A glutamate on one of the target's strands marks this site, where it accepts a hydrogen bond from the binder's backbone. The target is a Tol-pal system-associated acyl-CoA thioesterase from Alphaproteobacteria, and the binder is a nanobody. All structures and binding effects described here are computed predictions, not measurements.

Target sequence: MRHLFALRVYYEDTDFGGIVYHANYLKFIERARSEWVRSLGIDQRRMKAETGTVFAVRWMENDFLKPAVFDDELVVETRLDRLEGASLHLHQTVLRGTEALFTARVRLVCLGAAGRPVRLPAGLRAALSHMAVDKPG

Starting nanobody: QVQLVESGGGLVQPGGSLRLSCAASGSISGIVEMGWYRQAPGEQRESVASMLAGDNIEYADSVKGRFTISRDNAKNTVALQMNSLKPEDTAVYYCHALVLRNVRLYDYWGQGTQVTVSS

That glutamate is target Glu73. Numbering runs sequentially along each chain, rather than by an antibody scheme. Every swap is in the binder and is judged against the parent sequence, the best design so far.

## Design 1: positions 53 and 100

Problem: What do p.Ala53Leu in CDR2 and p.Leu100Thr in CDR3 do?

Solution: The design is far inferior by the score and has no reliable pose. In the parent, Ala53 rests against target Leu95 and Thr98, and Leu100 against target Glu73, Leu74 and Val75. Crowding at 53 or lost nonpolar surface at 100 could be responsible.

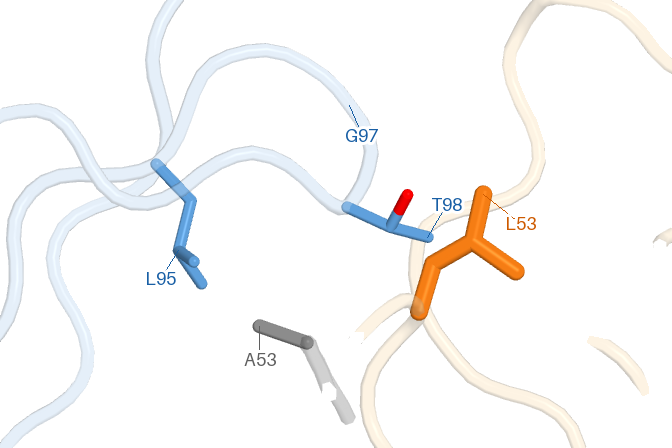
The p.Ala53Leu swap is overlaid on the parent's pose near target Leu95 and Thr98, with the old side chain gray, the new one orange and target residues blue. In every panel, a dashed line is a polar contact in that particular model; the discussion ignores those that don't recur across predictions.

## Design 2: positions 52 and 98

Problem: How do p.Leu52Lys in CDR2 and p.Leu98Arg in CDR3 fare?

Solution: They are far inferior by the score, with no dependable placement. Leu52 originally contacts target Glu77 and Leu95, while Leu98 grazes target Arg2 and Leu4. Two new positive charges near that arginine may be unwelcome.

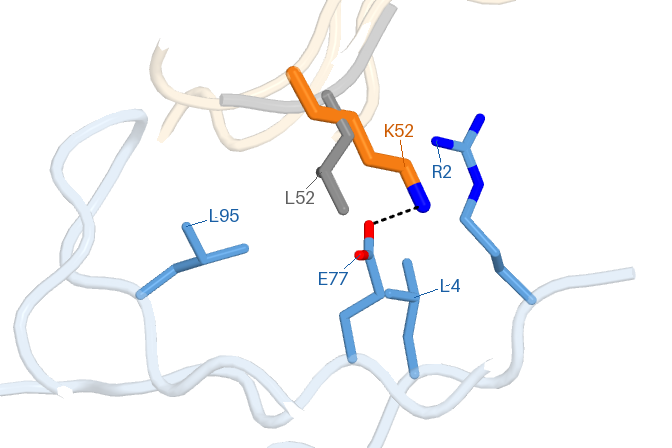
The p.Leu52Lys swap appears with target Arg2, Glu77 and Leu95.

## Design 3: position 100

Problem: What follows from p.Leu100Pro alone?

Solution: This design is superior by the score and becomes the parent sequence. Of leucine's three target partners, proline keeps only Val75. Binder Val32 shifts from target Gly97 to Leu95, and binder Val103 loses target Ala6 and Arg8. Proline may help by restraining the CDR3 backbone.

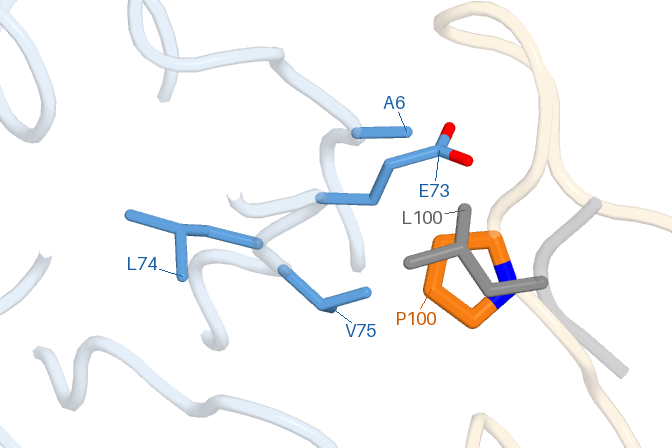
The p.Leu100Pro swap appears with target Glu73, Leu74 and Val75.

## Design 4: positions 32 and 105

Problem: How do p.Val32Leu in CDR1 and p.Leu105Ile in CDR3 compare?

Solution: By the score, the pair is inferior. Ile105 retains target Leu4 and Ala6, but residue 32 trades target Val75 and Leu95 for Leu4. Binder Leu52 and Ala53 also lose Leu95, suggesting a disturbed fit on this hydrophobic patch.

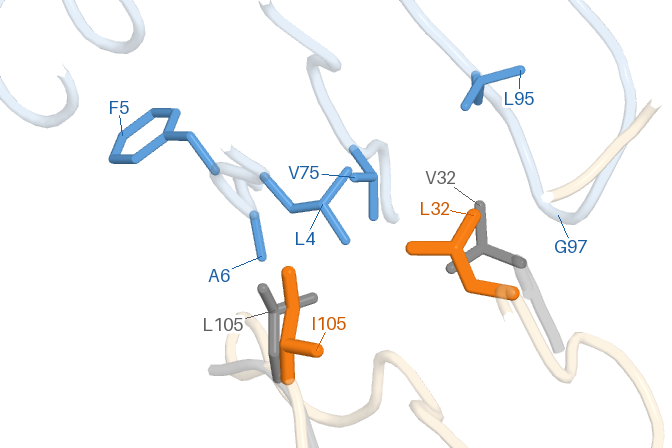
The p.Val32Leu and p.Leu105Ile swaps appear with target Leu4, Ala6, Val75 and Leu95.

## Design 5: positions 56 and 102

Problem: What about p.Asn56Arg in CDR2 with p.Asn102Ser in CDR3?

Solution: The result is superior by the score, and both swaps carry forward. Arg56 replaces a hydrogen bond to target Glu77 with a salt bridge and lies against target Arg79 despite their like charges. Ser102 gives up asparagine's hydrogen bond to target Arg8 but keeps the backbone bond to Glu73. The salt bridge plausibly offsets this and some lost packing at binder 32 and 52, though neither swap is tested alone.

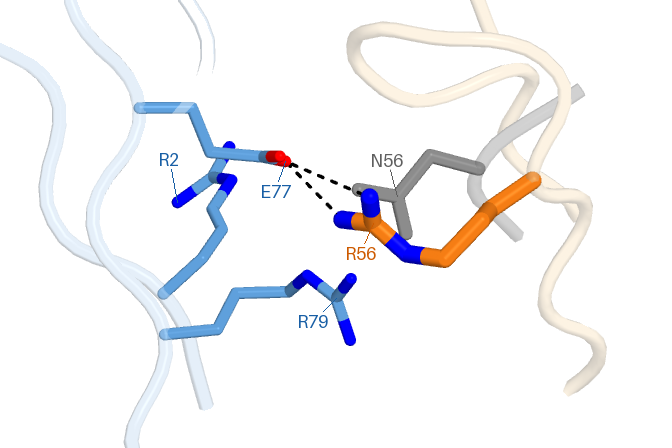
The p.Asn56Arg swap appears with target Glu77 and Arg79.

## Design 6: positions 102 and 104

Problem: What happens with p.Ser102Tyr and p.Arg104Lys in CDR3?

Solution: The score rates them inferior. Tyr102 keeps the backbone bond and adds contact with target Arg8, while Lys104, like arginine, only brushes target Ala6. These contacts do not explain the decline.

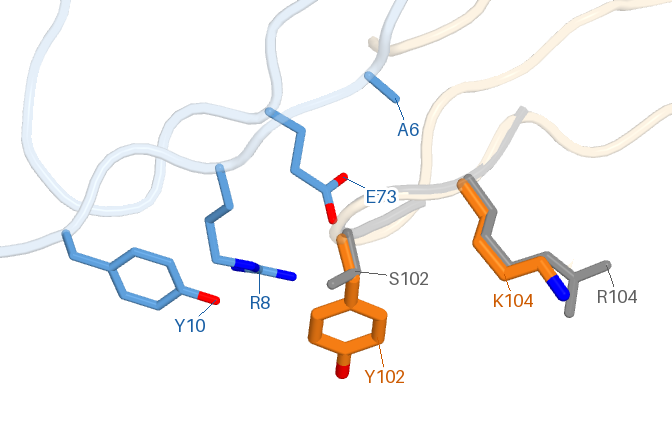
The p.Ser102Tyr and p.Arg104Lys swaps appear with target Ala6, Arg8 and Glu73.

## Design 7: position 100

Problem: How does p.Pro100Ser compare?

Solution: It is about level by the score, so proline stays. Serine loses the packing against target Val75, while binder Val103 gains target Ala6, Leu7 and Arg8, perhaps compensating. Proline's rigidity therefore seems dispensable.

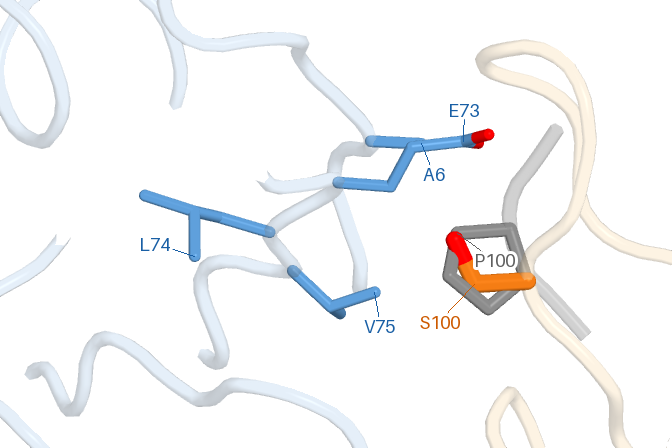
The p.Pro100Ser swap appears with target Ala6, Glu73 and Val75.

## Design 8: positions 30 and 32

Problem: What do p.Gly30Arg and p.Val32Ile do in CDR1?

Solution: This combination is inferior by the score. Gly30 only skims target Gly97, whereas Arg30 forms a salt bridge with target Glu73. Ile32 keeps target Val75 and adds Gly97. The added contacts leave the setback unexplained.

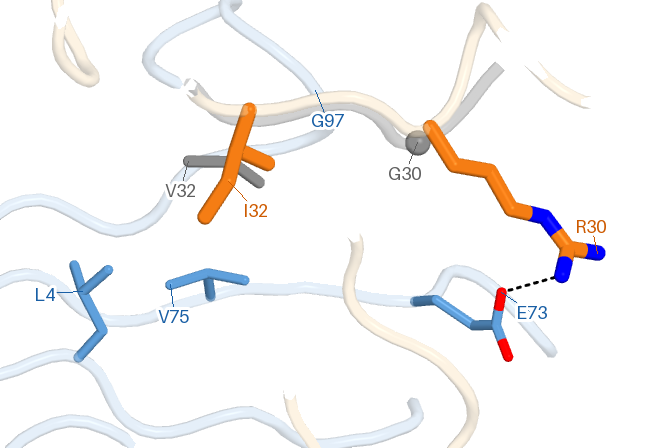
The p.Gly30Arg and p.Val32Ile swaps appear with target Glu73, Val75 and Gly97.

## Design 9: positions 30 and 57

Problem: How does p.Gly30Asn fare with p.Ile57Thr in CDR2?

Solution: Superior by the score, this design becomes the parent sequence. Asn30 gains a hydrogen bond to target Glu73, and binder Ala53 settles against target Leu95. Residue 57 has no lasting target contact before or after. The new contacts may help, but credit belongs to the pair.

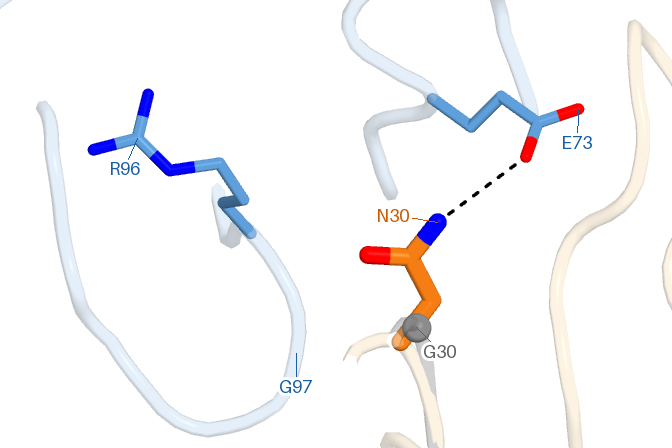
The p.Gly30Asn swap appears with target Glu73 and Gly97.

## Design 10: position 101

Problem: What is the effect of p.Arg101Gln in CDR3?

Solution: The score is essentially unchanged, and arginine stays. Both side chains merely skim target Glu73, so the positive charge seems to contribute little.

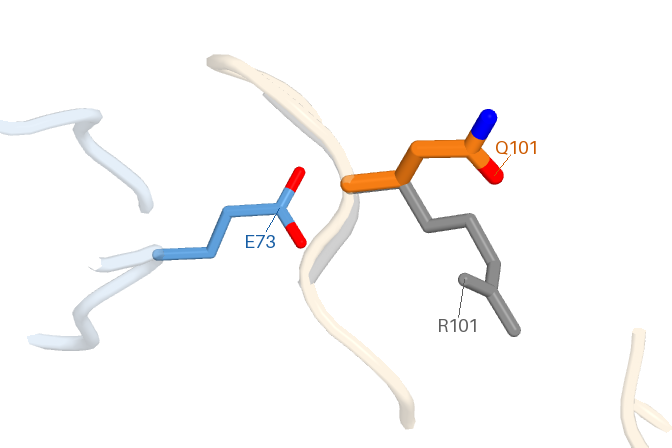
The p.Arg101Gln swap appears with target Glu73.

## Design 11: positions 29 and 104

Problem: What comes of p.Ser29Thr in CDR1 with p.Arg104Ile?

Solution: An inferior design by the score. Before and after, residue 29 grazes target Gly97 and residue 104 grazes target Ala6. The contacts offer no explanation, though β-branching might alter the shape of either loop.

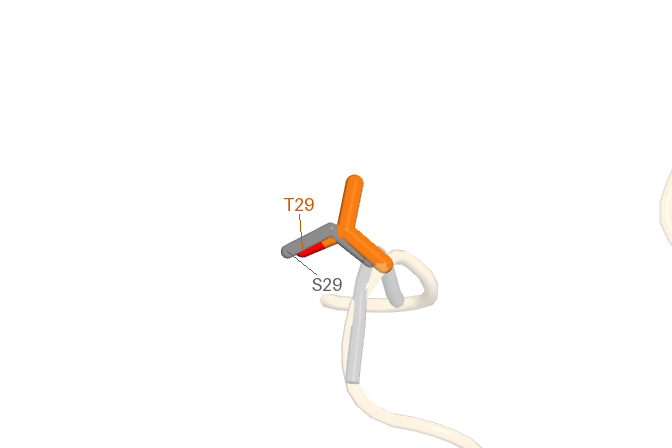
The p.Ser29Thr swap appears with no target residue near enough to draw.

## Design 12: positions 104 and 105

Problem: How do p.Arg104Val and p.Leu105Val perform?

Solution: They come out inferior by the score. Residue 104 remains peripheral, but Val105 scarcely reaches target Leu4 and Ala6, which leucine covers. The shorter side chain probably leaves a gap.

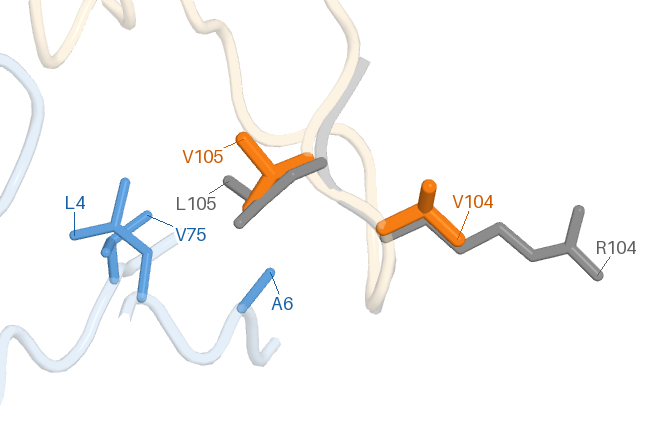
The p.Arg104Val and p.Leu105Val swaps appear with target Leu4 and Ala6.

## Design 13: position 100

Problem: What does p.Pro100Tyr do?

Solution: By the score it is far inferior, and no credible pose emerges. Proline sits against target Val75, where leucine and serine also fit. An aromatic ring is probably too bulky.

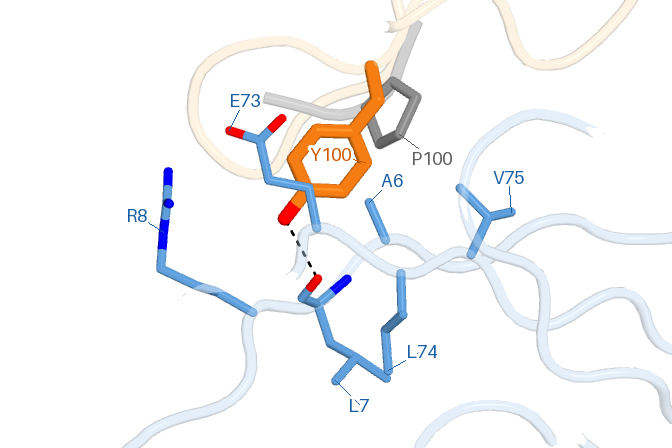
The p.Pro100Tyr swap appears with target Ala6, Glu73 and Val75.

## Design 14: positions 56 and 102

Problem: What follows from p.Arg56Tyr with p.Ser102Arg?

Solution: The pair proves far inferior by the score. Tyr56 hydrogen-bonds to the backbone of target Met1 and touches Arg2 and Arg79, but the salt bridge to Glu77 is gone. Arg102 keeps its backbone bond while placing positive charge beside target Arg8. Both electrostatic changes may hurt, despite extra packing by binder Leu52.

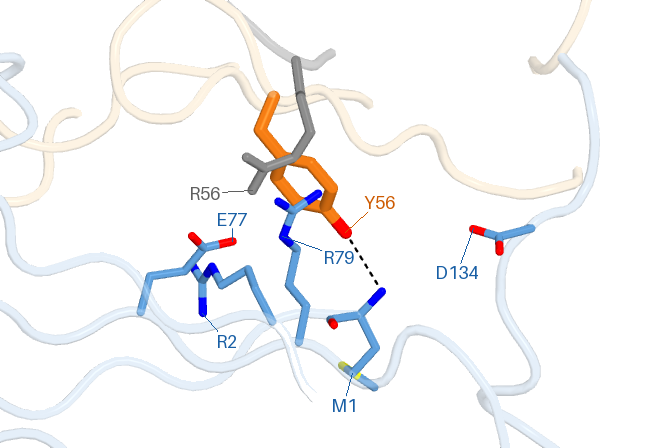
The p.Arg56Tyr swap appears with target Met1, Arg2, Glu77 and Arg79.

## Design 15: positions 101 and 103

Problem: How do p.Arg101Tyr and p.Val103Glu fare in CDR3?

Solution: The score ranks them superior, and both are kept. Tyr101 stays peripheral, near target Arg8 and Glu73, while Glu103 lies against target Leu7, which valine only brushes in the parent. Binder Pro100 gains contact with Glu73 as binder Asn30 loses its hydrogen bond there. A less positive loop may suit nearby Arg8, although no salt bridge appears.

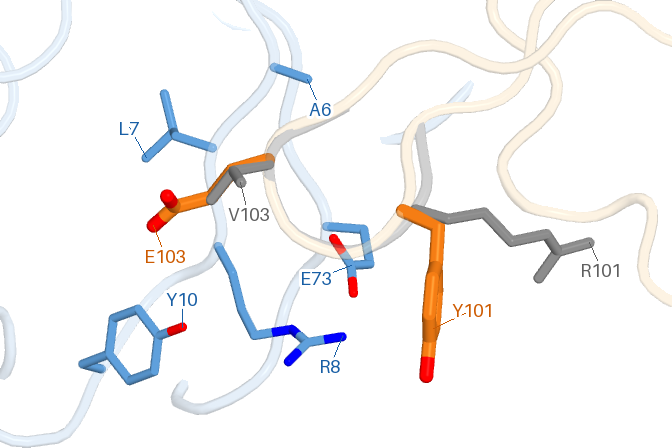
The p.Arg101Tyr and p.Val103Glu swaps appear with target Leu7, Arg8 and Glu73.

## Design 16: positions 33 and 104

Problem: What about p.Glu33Lys in CDR1 with p.Arg104Phe?

Solution: Far inferior by the score, this design lacks a trustworthy pose. In the parent, Glu33 forms a salt bridge with target Arg2, while Arg104 hardly meets the target. Charge reversal at 33 is the likelier cause, though it is not isolated.

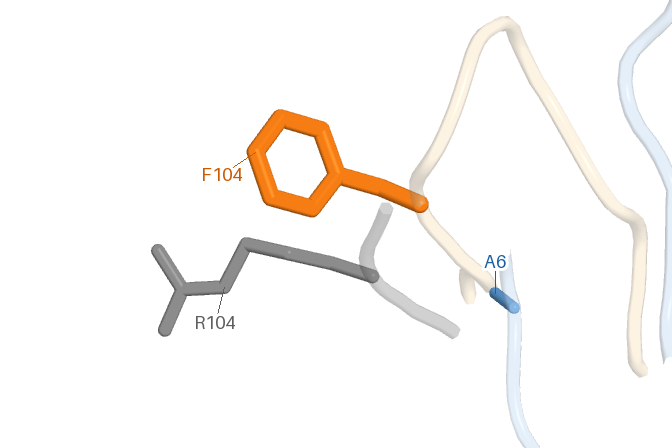
The p.Arg104Phe swap is overlaid on the parent's pose near target Ala6.

## Design 17: positions 52 and 102

Problem: What do p.Leu52Phe and p.Ser102Trp do?

Solution: They are far inferior by the score. Phe52, like leucine here, makes only glancing contact. Trp102 keeps the backbone bond and leans on target Arg8, but binder Pro100 loses target Glu73. The added bulk may disturb the loop's seating.

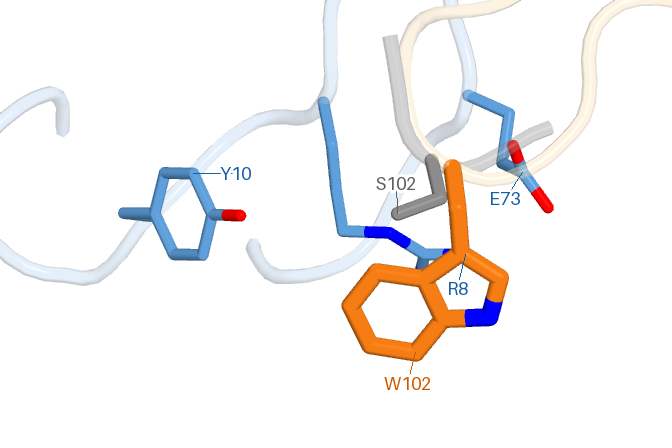
The p.Ser102Trp swap appears with target Arg8, Tyr10 and Glu73.

## What the target wants

The best design overall is design 15, far superior to the start by the score, with a confidently predicted interface.

Final nanobody: QVQLVESGGGLVQPGGSLRLSCAASGSISNIVEMGWYRQAPGEQRESVASMLAGDRTEYADSVKGRFTISRDNAKNTVALQMNSLKPEDTAVYYCHALVPYSERLYDYWGQGTQVTVSS

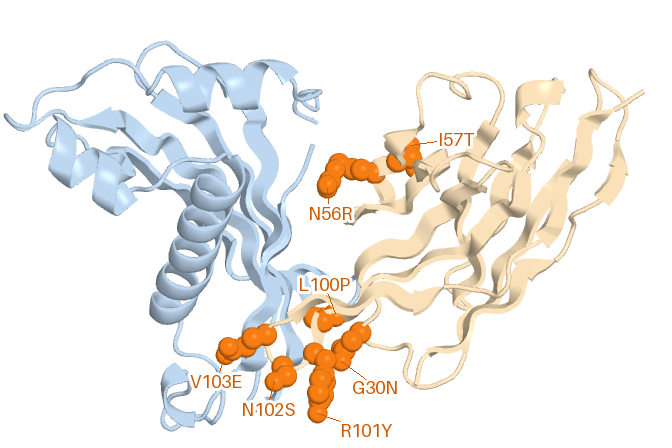
The whole final complex shows the target in pale blue and the binder in pale orange, with side chains that differ from the start as orange spheres.

The predictions favor complementary charges: binder Glu33 facing target Arg2, and binder Arg56 facing target Glu77. They favor modest nonpolar side chains on the hydrophobic patch, with binder Val32 on target Val75 and Leu95, binder Ala53 on Leu95, and binder Leu105 on target Leu4 and Ala6.

In CDR3, they favor proline or serine at 100 and a small residue at 102, whose backbone bonds to target Glu73. Binder Glu103, accompanied by Tyr101, suits the surface at target Leu7.

The clearest thing to avoid is tyrosine at 100. Paired swaps also caution against reversing the charge at 33, enlarging 32, 53 or 102, shortening 105, and replacing Leu52, Arg56 or Arg104. Extra contacts alone do not ensure stronger predicted binding.